The target was the protein component of ribonuclease P from Planctomycetota, part of the enzyme that trims the 5′ ends of precursor tRNAs.

Target sequence: MNSNRFPKSARLLKSDEFDRVFRRRCVVSDDLLVLHAERGLAEETRMGLVVSRKCGNAVVRNRWKRILREAFRLVRSELPQGLDLVIVPRRNGKPGAIPSLVAAQSSLSELVKRAAKKLASASK

The site centred on an exposed loop, with charged side chains from neighbouring parts of the fold around it. The binder was a 116-residue nanobody, numbered sequentially here rather than by an antibody convention.

Starting nanobody: QVQLVESGGGLVQPRGSLRLSCAASGFEFSFFYMSWYRQAPGKEREMVSTINPEGTPTNYSDSVKGRFTISRDNAKNTVYLHMNSLKPEDTAVYYCNARGRSSIPWGQGTQVTVSS

Co-folded model of the target and the binder:
């Protein structure tokens, strides 16, 4: 399987999928992102994005989405499996707030690992 | 150095029991679904059972349901296969591997032989 591909099956698309993740109340964050997590129903970790209008206009929001999807695609094969994730950029409204691809990769990698540990501890 | 070391196999009578262990090192064991596989002489390797990162079994092949139990201990980086009610057709070399991580080399496996 081509691990660099980001198929639609690796995305959360429906509002009830987002709601399920939010209800778990497993949250980790850094200066770039807030990440919500729940155990998923499939082996592949899936992600959804919530980029509010407070992050900027449509151009800025679409840049956030593109960078985060690409970062996830690049790191997903090394990340904990079997999670459903909702990723929320931290708001600041400034053009310089959008991270480089490398920064997004590093942030996602560390946050997903932290979330997996939290979920494992809570499920005991 | 990524490594998987299977152990616990042996010669056993029909209806006997064995507990296999697979010790993992060199990767983040607790991130991954783990599976047991087996390969009988002249046959292709087949999946036997699968367990998720939290330790919940998610699949058993039809031929082993009700007789085999997969478990894991993430603190020890180890996955187990408890085999009961063994049959001659369970004779095979048993391997573990992480699902979705094709770069992990197979271990040597552990031989299970069920006498007729």
């Amino acid at each position: 399987m081509n691990s660099n591909r980001f198929p639609k099956s690796a995305r959360l698309l429906k509002s009830d999928e987002f709601d399920r993740v939010f209800r778990r109340r497993c949250v980790v964050s850094d200066d770039l992102l807030v990440l919500h997590a729940e155990r998923g129903l499939a082996e592949e970790t899936r992600m959804g994005l919530v980029v509010s209008r407070k992050c900027g206009n449509a151009v800025v929001r679409n840049r956030w989405k593109r960078i985060l999807r690409e970062a996830f695609r690049l790191v997903r094969s090394e990340l904990p499996q079997g999670l459903d994730l909702v990723i929320v950029p931290r708001r600041n409204g400034k053009p310089g707030a959008i991270p480089s691809l490398v920064a997004a990769q590093s942030s996602l990698s560390e946050l997903v690992k932290r979330a997996a540990k939290k979920l494992a501890s809570a499920s005991k | 150095q990524v490594q998987l070391v299977e152990s616990g196999g042996g010669l056993v009578q029909p209806r006997g029991s064995l507990r296999l262990s697979c010790a993992a090192s060199g990767f983040e064991f607790s991130f991954f679904y783990m599976s047991w596989y087996r390969q009988a002489p002249g046959k292709e390797r087949e999946m036997v059972s699968t367990i998720n990162p939290e330790g919940t079994p998610t699949n058993y092949s039809d031929s082993v349901k009700g007789r085999f139990t997969i478990s894991r201990d993430n603190a020890k980086n180890t996955v187990y296969l408890h085999m009961n009610s063994l049959k001659p057709e369970d004779t095979a070399v048993y391997y573990c591997n992480a699902r979705g991580r094709s770069s992990i080399p197979w271990g040597q496996g552990t031989q299970v032989t069920v006498s007729s």

Initially, the binder's CDR1 residues Phe31, Phe32 and Tyr33 lay against the target loop at Gln81. Glu54 of CDR2 touched target Arg39, while Arg99 and Arg101 of CDR3 formed salt bridges with target Glu43 and Glu78, respectively.

All structures and binding outcomes were computed, not measured. Each candidate carried one replacement in the binder and was compared with the reference, the best design up to that point.

## Candidate 1: Pro53→Thr

Of the starting design and the Pro53→Thr variant, the better predicted binder was the variant, which became the reference. Both CDR2 side chains only grazed target Gln81, so the contacts did not explain the gain. Removing proline's ring may have let the loop relax.

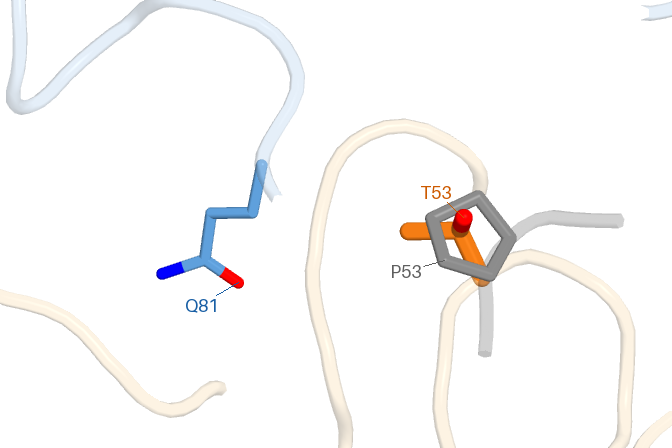
Pro53→Thr beside target Gln81, with the old side chain gray, the new one orange and target residues blue. Here and below, any dashes link polar atoms that lie close in one sampled model; some don't hold up in repeat predictions, and the text doesn't count them.

## Candidate 2: Tyr33→His

Under Tyr33→His, predicted affinity fell sharply. Tyrosine had rested against target Glu43 and Gln81, its backbone hydrogen-bonded to the latter. The variant could not be placed reliably on the target, suggesting that the smaller ring was an inadequate anchor.

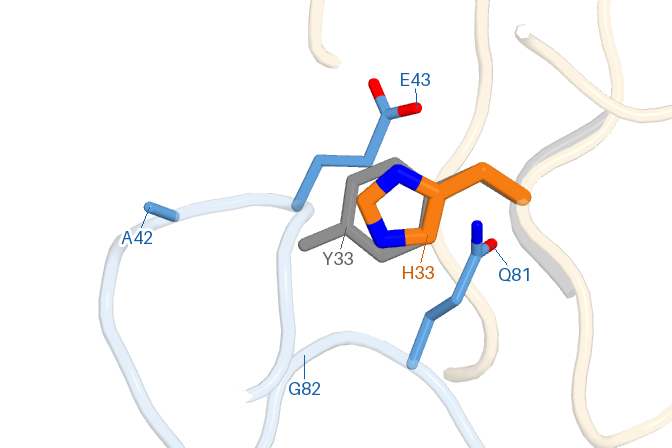
Tyr33→His laid onto the earlier design's pose, with target Ala42, Glu43, Gln81 and Gly82.

## Candidate 3: Glu54→Tyr

Following Glu54→Tyr, the target was expected to be bound about as well as by the reference, which was retained. Tyrosine still touched target Arg39 but lacked glutamate's salt bridge to it. Contact with the ring perhaps offset the lost charge pair.

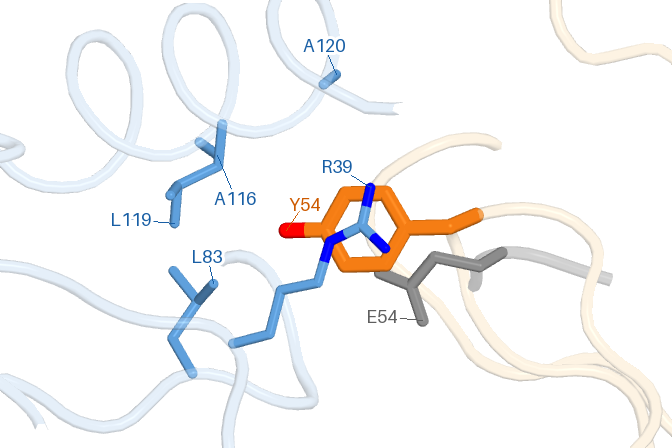
Glu54→Tyr with target Arg39, Leu83, Ala116, Leu119 and Ala120.

## Candidate 4: Glu54→Phe

Glu54→Phe made the binder stickier in the model and was carried forward. Phenylalanine also gave up the salt bridge, but it packed against target Leu83, Leu119 and Ala120 as well as Arg39. This largely nonpolar patch probably suited a bare ring better than one bearing tyrosine's hydroxyl.

Elsewhere, binder Tyr33 reached target Gly82 and binder Thr53 gained a hydrogen bond to the target's Gln81 backbone, while binder Phe32 lost contact with target Glu78.

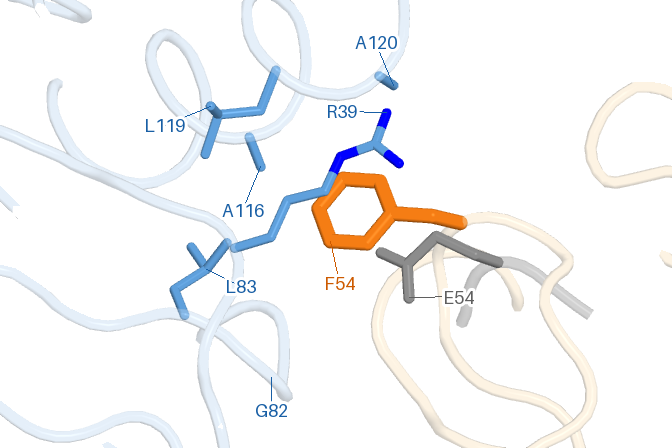
Glu54→Phe with target Arg39, Gly82, Leu83, Ala116, Leu119 and Ala120.

## Candidate 5: Arg99→Lys

Between the reference and the Arg99→Lys variant, the prediction favored the reference. Lysine preserved the packing and salt bridge with target Glu43 and the backbone hydrogen bond to Gln81. The contacts left the loss unexplained, although arginine's broad guanidinium group may engage a carboxylate better.

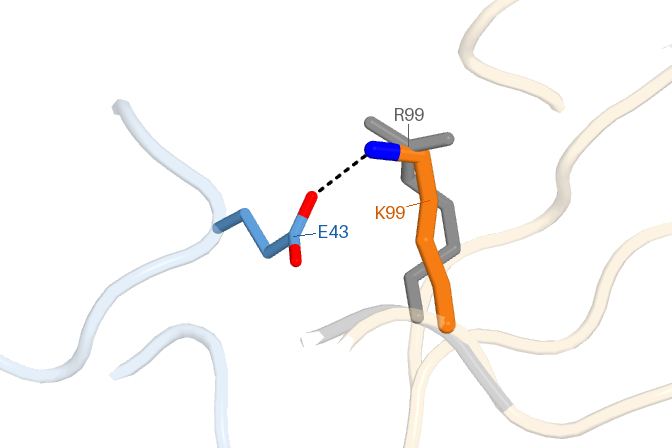
Arg99→Lys beside target Glu43.

## Candidate 6: Gly100→Gln

With Gly100→Gln, computed affinity held roughly steady, and glycine stayed. Glycine had only skimmed target Glu43 and Gln81, whereas glutamine lay against Glu43. There was apparently room for a neutral side chain, but little to gain from it.

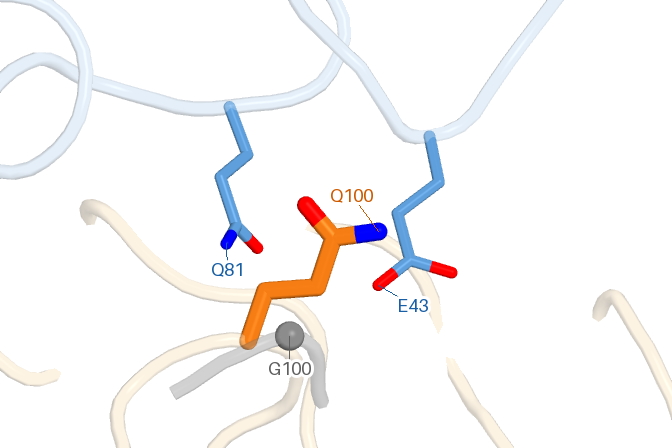
Gly100→Gln near target Glu43 and Gln81.

## Candidate 7: Tyr33→Lys

After Tyr33→Lys, the target was predicted to be bound far less well than by the reference. Tyrosine had covered target Glu43, Gln81 and Gly82, and again no dependable pose emerged without it. Lysine could in principle pair with Glu43, but a flexible chain probably could not replace the broad ring.

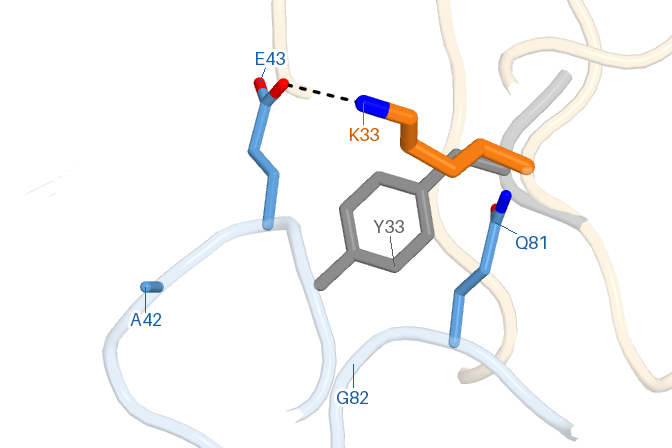
Tyr33→Lys with target Ala42, Glu43, Gln81 and Gly82.

## Candidate 8: Gly100→Asp

Gly100→Asp left the modelled binder much less sticky. Where glycine had made little contact, aspartate put a negative charge close to target Glu43. Binder Arg99 also stopped packing on Glu43, and binder Phe31 lost target Leu79. Since neutral glutamine had been tolerated, repulsion was a plausible cause.

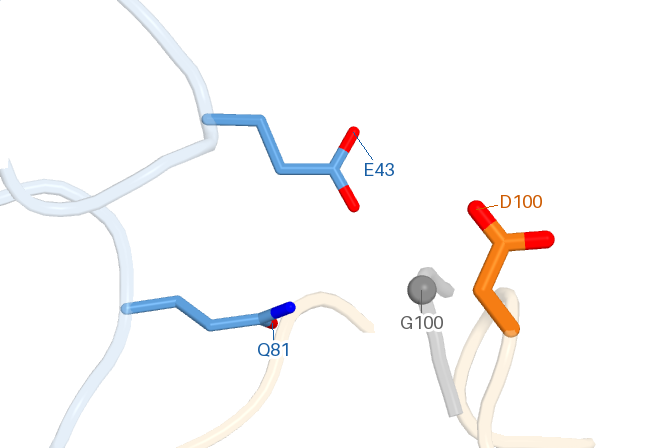
Gly100→Asp near target Glu43 and Gln81.

## Candidate 9: Phe54→Asn

Of the reference and the Phe54→Asn variant, the reference was by far the better predicted binder. Asparagine kept target Arg39 but let go of Leu83, Leu119 and Ala120. The binder's Tyr33 contact with target Gly82 and its Thr53 hydrogen bond also disappeared. Small and neutral, asparagine seemed to offer neither phenylalanine's nonpolar cover nor glutamate's charge pairing.

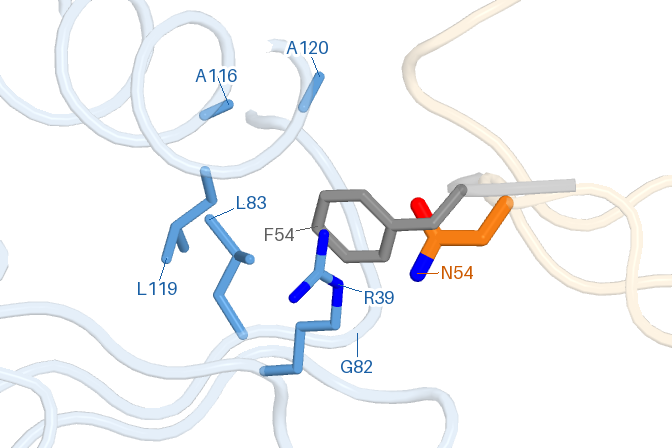
Phe54→Asn with target Arg39, Gly82, Leu83, Ala116, Leu119 and Ala120.

## Candidate 10: Phe32→Arg

Under Phe32→Arg, predicted affinity rose, and the variant became the reference. Phenylalanine had leaned on target Gln81, which arginine merely brushed. No new contact accounted for the gain, though the ring was evidently dispensable.

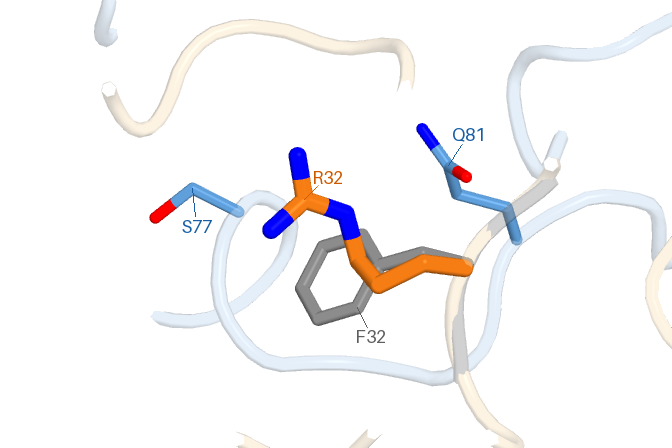
Phe32→Arg near target Ser77 and Gln81.

## Candidate 11: Thr53→Arg

Following Thr53→Arg, binding was expected to be far weaker than with the reference. Arginine kept threonine's packing and hydrogen bond at target Gln81 and added contact with Pro80, but binder Phe54 lost target Leu83. The long side chain may have disturbed its neighbour's fit.

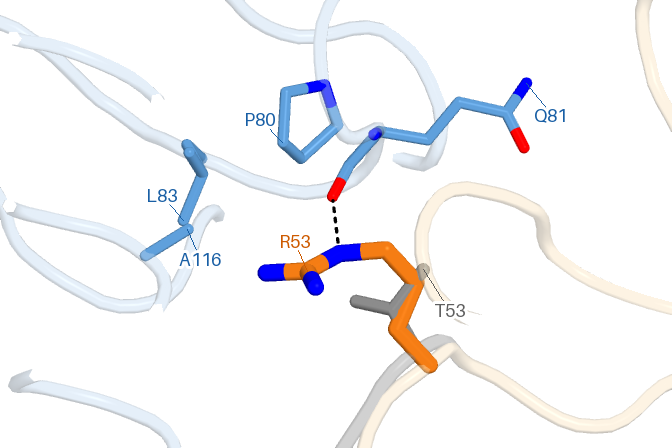
Thr53→Arg with target Pro80, Gln81, Leu83 and Ala116.

## Candidate 12: Thr53→Gln

Thr53→Gln rendered the binder less sticky in the prediction. Glutamine still hydrogen-bonded to the target's Gln81 backbone but no longer packed against that residue, and a new contact between binder Arg101 and target Ser77 did not compensate. Compact threonine seemed to fit better than either longer side chain.

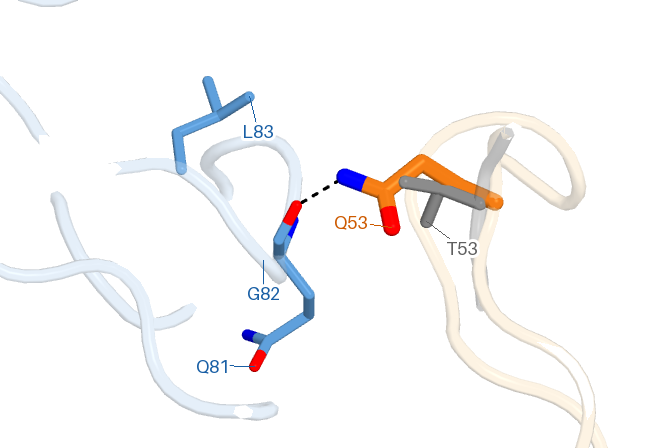
Thr53→Gln with target Gln81, Gly82 and Leu83.

## Candidate 13: Phe31→Leu

Between the reference and the Phe31→Leu variant, the model strongly preferred the reference. Phenylalanine had spanned target Leu79, Pro80 and Lys113, of which leucine reached only Pro80. The backbone-to-backbone hydrogen bond with target Gln81 survived, pointing to lost packing as the cause.

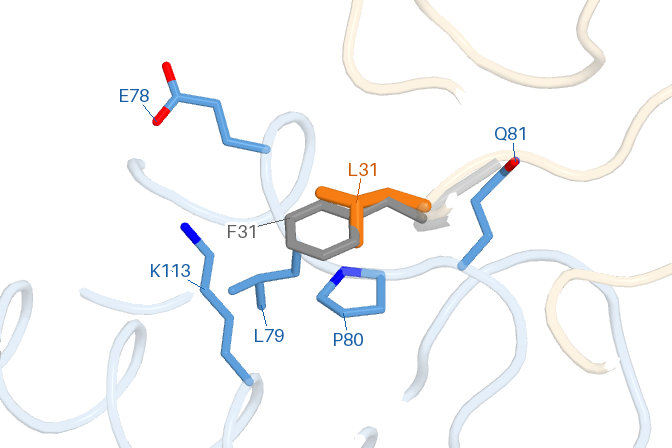
Phe31→Leu with target Glu78, Leu79, Pro80, Gln81 and Lys113.

## Candidate 14: Phe31→His

With Phe31→His, computed affinity was about unchanged, and phenylalanine was kept. Histidine preserved all of its contacts and added a hydrogen bond to the target's Glu78 backbone, while binder Tyr33 lost one to the target's Ala42 backbone. A flat ring appeared to matter more here than hydrophobicity.

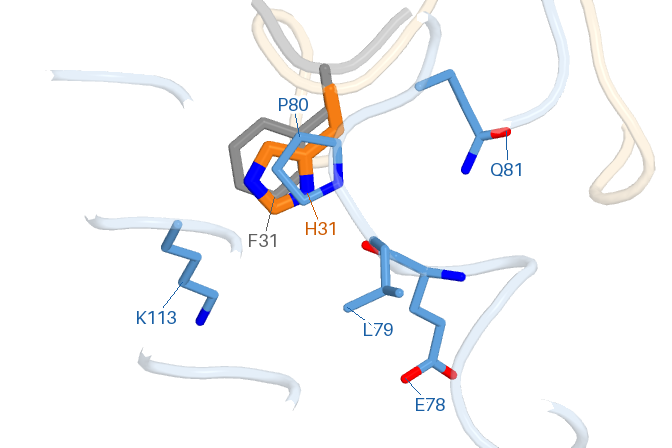
Phe31→His with target Glu78, Leu79, Pro80, Gln81 and Lys113.

## Candidate 15: Phe31→Val

After Phe31→Val, the target was predicted to be held much more weakly than by the reference. Like leucine, valine kept target Pro80 and the backbone bond but missed Leu79 and Lys113, again suggesting that a ring was needed. Binder Thr53 also lost its hydrogen bond, although binder Arg101 picked up target Ser77.

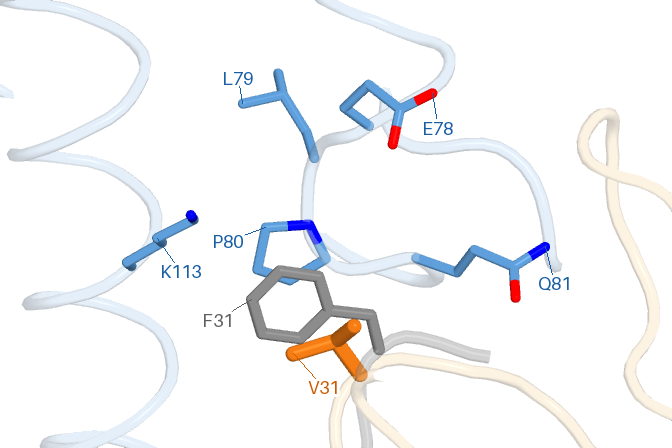
Phe31→Val with target Glu78, Leu79, Pro80, Gln81 and Lys113.

## Candidate 16: Gly100→Asp

Gly100→Asp, this time in a binder carrying Arg32, lowered the modelled stickiness. Like glycine, aspartate only grazed target Glu43 and Gln81, and binder Arg101 was no longer close to the like-charged target Arg76. These contacts did not explain the loss, though longer-range repulsion from Glu43 remained possible.

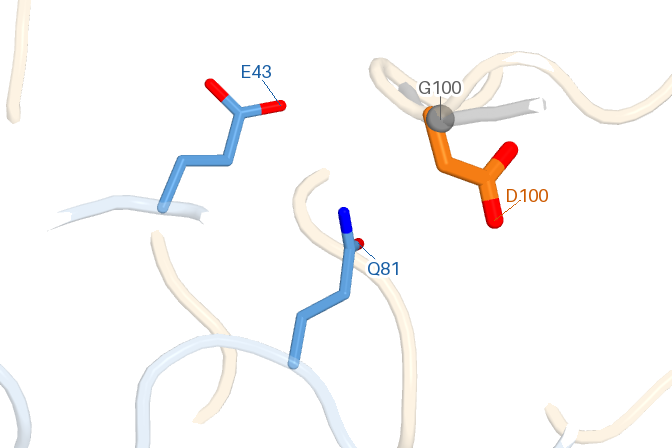
Gly100→Asp in the Arg32 background, near target Glu43 and Gln81.

## The final design

The best design combined Pro53→Thr, Glu54→Phe and Phe32→Arg. It was predicted to bind far better than the starting nanobody, with a confidently modelled interface.

Final nanobody: QVQLVESGGGLVQPRGSLRLSCAASGFEFSFRYMSWYRQAPGKEREMVSTINTFGTPTNYSDSVKGRFTISRDNAKNTVYLHMNSLKPEDTAVYYCNARGRSSIPWGQGTQVTVSS

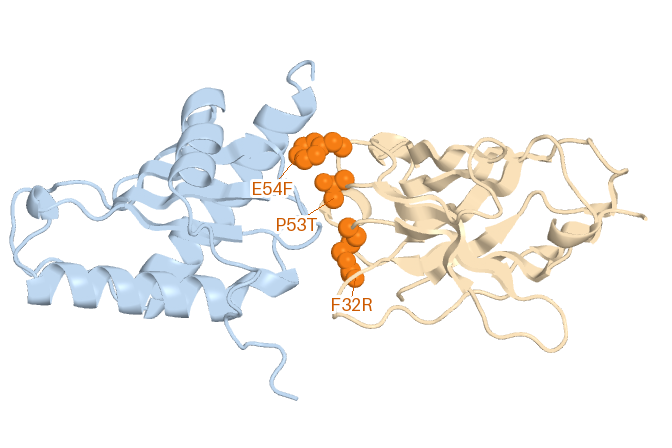
The whole final complex, with the target pale blue, the binder pale orange and side chains differing from the start as orange spheres.

The predictions favored a binder that gripped the target's Gln81 loop through hydrogen bonds and aromatic packing. Binder position 31 needed a ring, phenylalanine or histidine, across target Leu79, Pro80 and Lys113. Position 33 needed tyrosine, among the residues tried, over target Glu43, Gln81 and Gly82. Position 54 did best with phenylalanine on target Arg39, Leu83, Leu119 and Ala120, supported by a compact threonine at 53. Arginine was preferred at 99, paired with target Glu43, and at 32, for reasons that remained unclear.

The predictions argued against aliphatic side chains at binder position 31, histidine or lysine at 33, long side chains at 53, asparagine at 54, lysine at 99 and a negative charge at 100.